Substitutions in a nanobody against the Staphylococcus beta-lactamase repressor

The nanobody in this run was modelled against the beta-lactamase repressor from Staphylococcus, on a surface made up of a helical face and neighbouring strands. Lysines and arginines were plentiful there, interspersed with threonines and tyrosines. Structures and binding changes alike came from computer prediction, and nothing was measured at the bench.

Target sequence: MTEKAPDISNAEWEIINVLWTQSPLSANHIIEQVQQSKAWNEKTIRTLITRLYKKGLLSREKQDGVYQYTPTVEEDYMKYEKTKTLVNQLYGGDVKSLVLNFVEQKELNEQDLQELHDLLEDLDK

Starting nanobody: QVKLEESGGGLVQAGGSLRLSCAASGSTSRIDDTGWFRQAPGKEREFVADILLSDGSTYYADSVKGRFTIYRDNYKNTVYLQMNSLKPEDTAVYYCNADDVSYDEEYWGQGTQVTVSS

Predicted complex (target, then binder):
Amino acid sequence: MTEKAPDISNAEWEIINVLWTQSPLSANHIIEQVQQSKAWNEKTIRTLITRLYKKGLLSREKQDGVYQYTPTVEEDYMKYEKTKTLVNQLYGGDVKSLVLNFVEQKELNEQDLQELHDLLEDLDK
Amino acid sequence: QVKLEESGGGLVQAGGSLRLSCAASGSTSRIDDTGWFRQAPGKEREFVADILLSDGSTYYADSVKGRFTIYRDNYKNTVYLQMNSLKPEDTAVYYCNADDVSYDEEYWGQGTQVTVSS
Repeated sequence: MTEKAPDISNAEWEIINVLWTQSPLSANHIIEQVQQSKAWNEKTIRTLITRLYKKGLLSREKQDGVYQYTPTVEEDYMKYEKTKTLVNQLYGGDVKSLVLNFVEQKELNEQDLQELHDLLEDLDK
Repeated sequence: QVKLEESGGGLVQAGGSLRLSCAASGSTSRIDDTGWFRQAPGKEREFVADILLSDGSTYYADSVKGRFTIYRDNYKNTVYLQMNSLKPEDTAVYYCNADDVSYDEEYWGQGTQVTVSS
């Protein structure tokens, strides 16, 4: 049996990220939160909510005549799936190559490297 | 103010095909999506397929992927469900559903019986 999380567009990610921070929310509350940082019209946001719901990534339940939306998947699971897809596409499935690329490009400062070193030591315990 | 009428149900042998139609009338300009749910005796109503009217993207339940196709005819305000390779497990009342997300309104048709005999 093969299971694969549905793909989420960058725009859809903005919507579900609001709900991972606070849920359940009505569509109007989602719109209000997204519009604090995005110049998207209401119809665009409604379309993205509907796509996420039909993809099975949101559930909804009516409370006092208003739908309240909740994610059906956890944020960490979706981050892992998106990162895995990226690694497979760009690095042939080799996670080490992704990390090494950032090291070679000097994207990790001295503190970043120390924190990674400490984390790896903890995993060995 | 939106009225949905289903048609196209009936009795068909396993492996056969049917096409369901959902005609929408009334204040249809605010509908965000139209789709199909089904309910077999003694079971909860379950999602089958949906089409978003803004961009035409489609979504299917895993149990019907590859066998069912949803599409629309904008000129007639009609959404179709083409059901191929039907199985006895597809036997259910099929309901058309439409949503207006901004006003939290949904509309349901009366349902059309699909019966697949072995």

Residues were numbered sequentially along each chain, without an antibody numbering scheme. Each design made one substitution in the template, meaning the best nanobody so far. The starting template could not be placed on the target with confidence, so its residues had no dependable contacts.

The first design, D50E, lengthened an acidic CDR2 side chain by one methylene. It ranked worse than the template. The glutamate had no reliable placement either, and keeping the negative charge was evidently not enough to preserve the ranking.

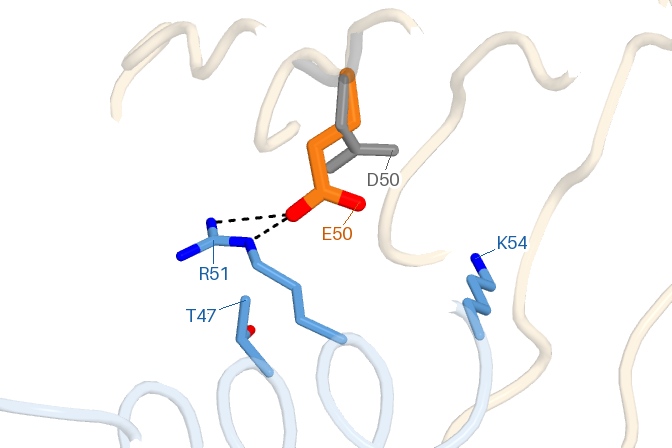
D50E near target T47, R51 and K54, with the old binder laid onto the new pose, the old side chain gray, the new one orange and target residues blue. The close-ups each come from a single predicted structure, whose polar contacts are dashed; a bond that most other predictions lack is treated as absent in the text.

Y59K exchanged a CDR2 tyrosine, with no known partner, for a flexible, positively charged lysine. By the model, this design was less likely to bind. Its pose stayed uncertain, though an added positive charge could plausibly be unwelcome on so basic a surface.

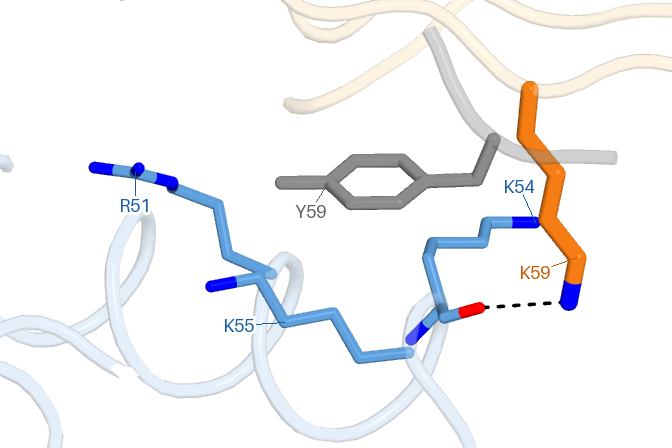
Y59K with target R51, K54 and K55.

In CDR3, D99Y put an aromatic ring in place of an aspartate whose contacts were undefined. The design scored below the template. No trustworthy pose emerged, but the loss of an acid may have cost attraction to the target's positive charges.

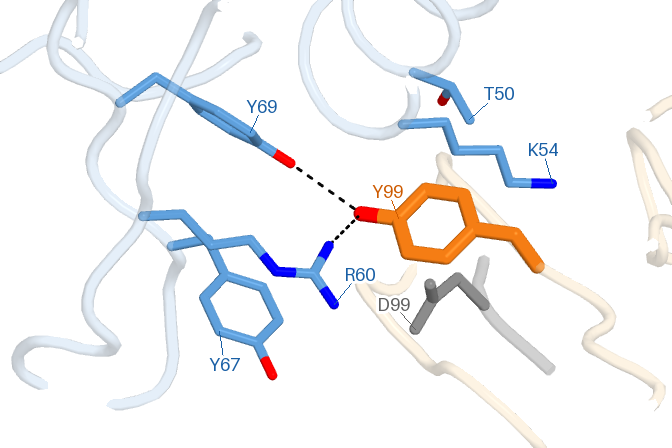
D99Y with target T50, K54, R60, Y67 and Y69.

S102D added a negative charge to CDR3, at a serine with no established contact. It was predicted to weaken binding. There was no firm geometry to explain this, but it suggested that simply making the nanobody more acidic would not suffice.

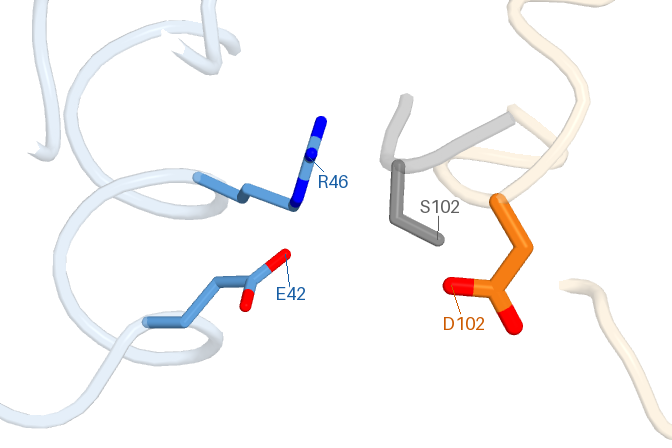
S102D with target E42 and R46.

D104W replaced another unplaced CDR3 aspartate with tryptophan, the largest side chain. This ranked worse, and the complex remained unresolved. Either the added bulk or the missing carboxylate could have been responsible.

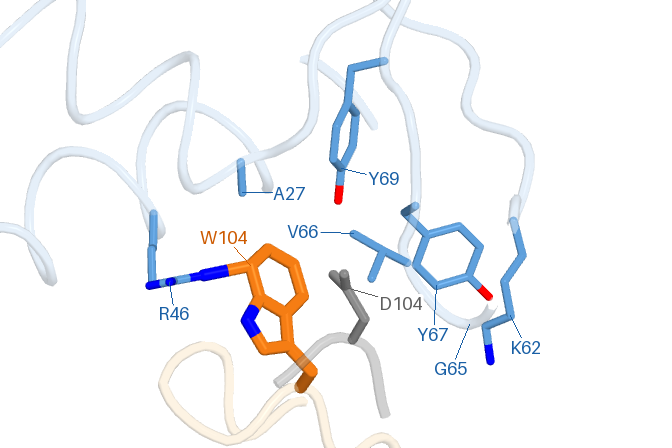
D104W with target R46, K62, V66, Y67 and Y69 among the residues drawn.

In CDR1, D32H swapped an aspartate without defined partners for histidine. The design scored about level with the template and was not carried forward. The histidine grazed target R46 and T50, apparently too lightly to give any net advantage.

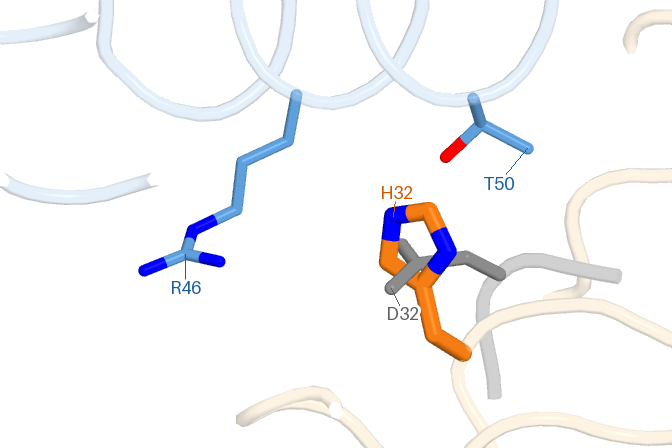
D32H with target R46 and T50.

D99I returned to the CDR3 aspartate at 99, still without assigned contacts, and introduced a branched hydrocarbon. The model judged it less likely to bind and found no convincing pose. Tyrosine and isoleucine differ in shape but both lack charge, which pointed toward the lost acid as the common cause.

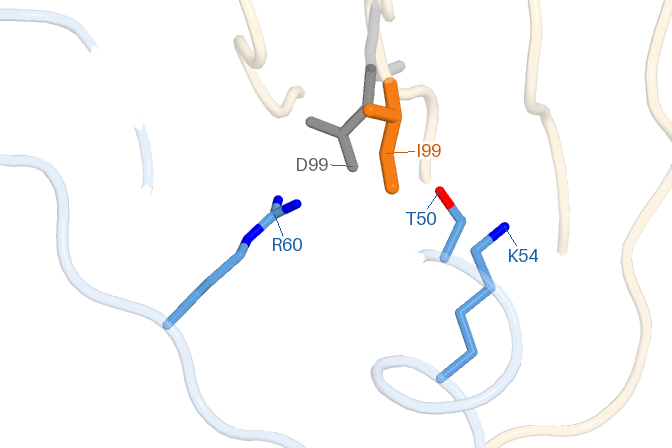
D99I with target T50, K54 and R60.

Y59R tried arginine in place of the unplaced CDR2 tyrosine. It scored below the template. Again no contacts could be trusted, but the agreement with lysine fitted the idea that a positive charge here was repelled by the target.

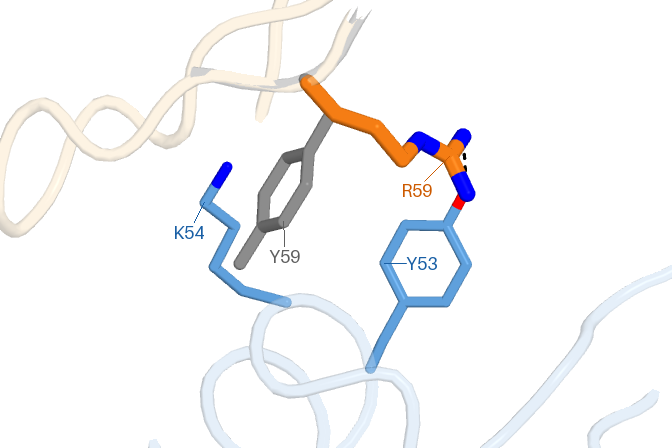
Y59R with target Y53 and K54, the old binder laid onto the new pose.

D104S reduced the CDR3 aspartate at 104, whose partners were unknown, to a small neutral serine. Binding was predicted to weaken, and the placement stayed doubtful. Since both a small and a large replacement had lost ground, the aspartate itself seemed to matter.

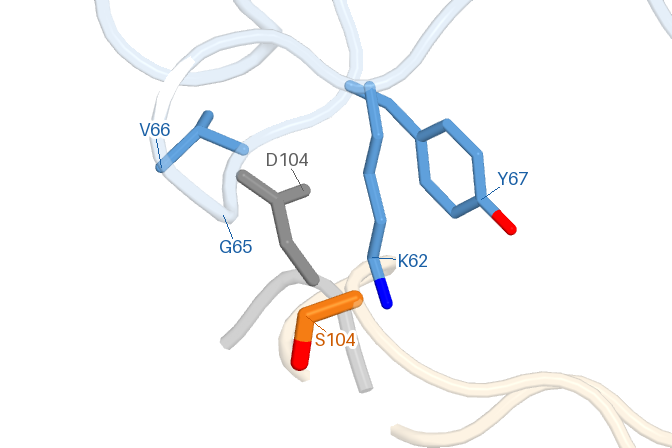
D104S with target K62, G65, V66 and Y67.

S102N gave the unplaced CDR3 serine a larger, neutral amide. The design ranked worse and had no dependable pose. Asparagine and aspartate are similar in size, so their shared result may have reflected a preference for the smaller serine.

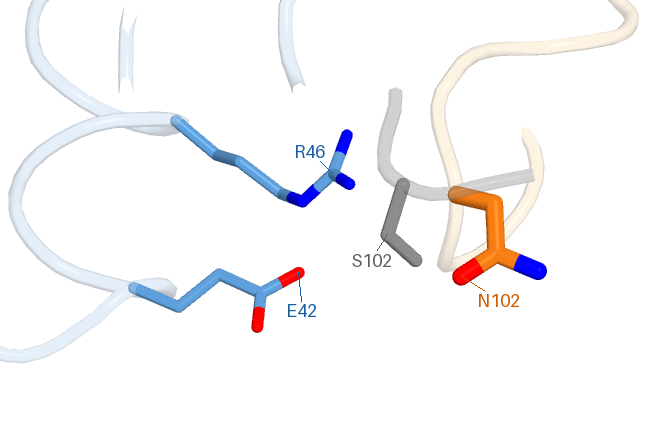
S102N with target E42 and R46.

E106V substituted a short hydrophobic side chain for a CDR3 glutamate with no assigned partner. This nanobody was less likely to bind, by the model. Its position on the target was unclear, leaving the loss of negative charge as a tentative explanation.

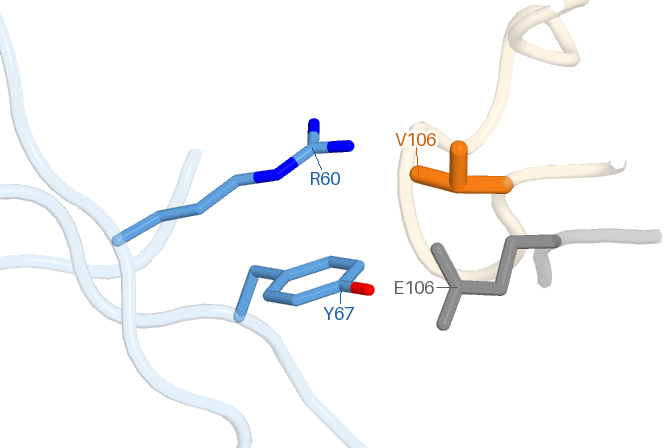
E106V with target R60 and Y67.

S57H placed an imidazole ring at a CDR2 serine that had no defined contacts. Predicted binding was essentially unchanged, and the template was kept. The histidine found no reliable partner, so little could be learned about this position.

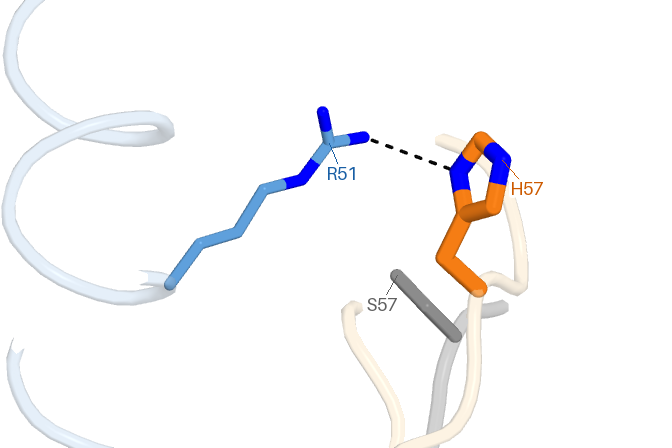
S57H with target R51.

E106W offered a broad aromatic surface in place of the unplaced glutamate at 106. It scored below the template, without a settled pose. Neither a small nor a large hydrophobic residue had made up for the glutamate, consistent with a role for its charge.

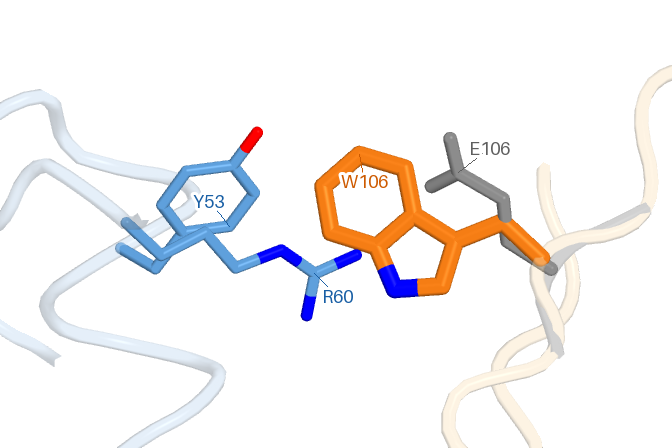
E106W with target Y53 and R60, the old binder laid onto the new pose.

Y59L changed the CDR2 tyrosine, still without known contacts, to a smaller aliphatic leucine. The design ranked better and became the template. The nanobody now had a credible pose, in which L59 packed against target R51 and K55. Arginine and lysine have hydrocarbon stems beneath their charged tips, and leucine could probably rest on these without the bulk of tyrosine or the repulsion expected for the basic replacements.

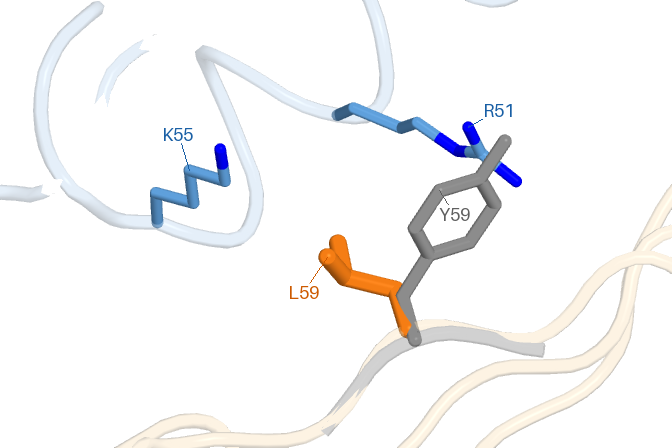
Y59L with target R51 and K55, the old binder laid onto the new pose.

D99I was then made on the template carrying L59, where the CDR3 aspartate formed salt bridges with target K54 and R60. It scored far below that template. The model could no longer place the nanobody with confidence. Isoleucine cannot pair with either charge, so those bridges probably helped anchor the complex, a reading that also fitted both earlier losses at this position.

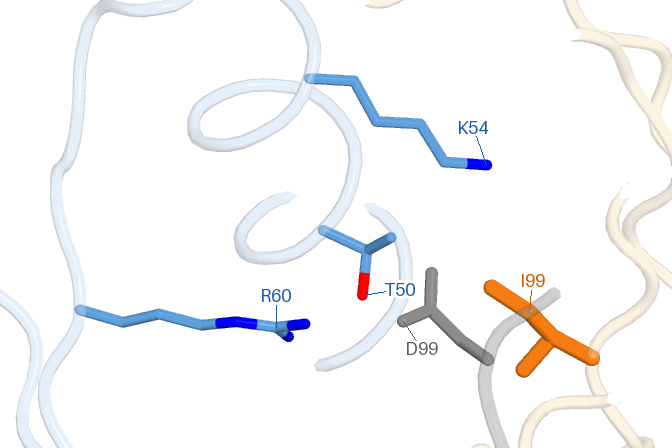
D99I on the L59 template, with target T50, K54 and R60.

L52F enlarged a CDR2 leucine that only brushed target T47. It was predicted to strengthen binding and was carried forward. The phenylalanine lay against target T47, T50 and R51, and its flat ring likely covered a stretch of helix that leucine had hardly reached. The backbone of binder T58 also gained a hydrogen bond to target R51. In CDR3, binder D99 lost its bridge to target R60 and binder Y103 its packing on target T50, so the net gain came with some rearrangement.

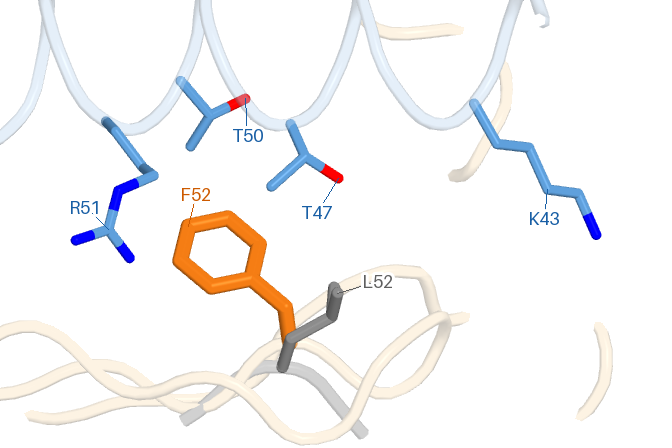
L52F with target K43, T47, T50 and R51.

I31L moved the branch point of a CDR1 side chain that made no consistent contact with the target. The design was more likely to bind, by the model, and became the template. Leucine had no persistent target contact either. Elsewhere, binder D32 gained packing on target R46, binder N97 gained a hydrogen bond to target K54, and binder D99 recovered its bridge to target R60, while binder Y103 stopped packing on target R46. The effect was presumably indirect, perhaps through the way CDR1 settled against the other loops.

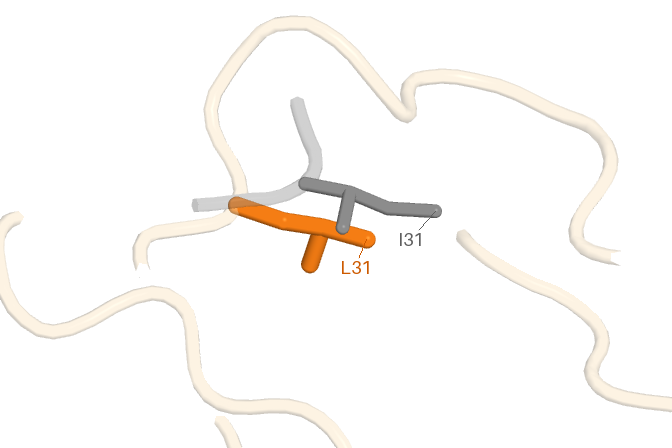
I31L, with no target residue close enough to be drawn.

The best design overall carried Y59L, L52F and I31L. It ranked far better than the starting nanobody, although its predicted interface was only moderately confident.

Final nanobody: QVKLEESGGGLVQAGGSLRLSCAASGSTSRLDDTGWFRQAPGKEREFVADIFLSDGSTLYADSVKGRFTIYRDNYKNTVYLQMNSLKPEDTAVYYCNADDVSYDEEYWGQGTQVTVSS

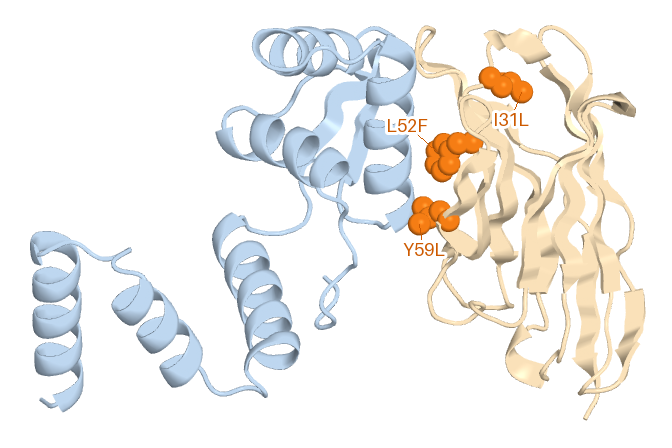
The whole final complex, with the target pale blue, the binder pale orange and the side chains that differ from the start as orange spheres.

For this target, the predictions favored acids placed where they could meet particular basic residues. Target K54 was the focus, forming salt bridges with binder D33, D50 and D99 and a hydrogen bond with binder N97, while framework F37 and F47 packed against it. Target R60 paired with binder D99 and E106, and target R46 with binder D32, although histidine was tolerated at 32 in the starting background. On the strands, binder D104 packed against target V66 and Y67 and hydrogen bonded to the Y67 backbone, while its own backbone bonded to target K62.

Along the helix, the predictions favored hydrophobic side chains of suitable shape in the binder: phenylalanine at 52 over target T47, T50 and R51, and leucine at 59 against the stems of target R51, K54 and K55. Small polar residues completed the interface, with binder S54, S57 and S102 hydrogen bonding to target T47, R51 and R46, respectively. Leucine was preferred to isoleucine at binder position 31, just outside the contact surface.

The predictions disfavored positive charge at binder position 59, loss of the acids at 99, 104 or 106, a longer acid at 50, and aspartate or asparagine at 102. Most of those comparisons were made without a dependable pose, so their structural explanations remained tentative. The strongest warning was against giving up the aspartate at 99.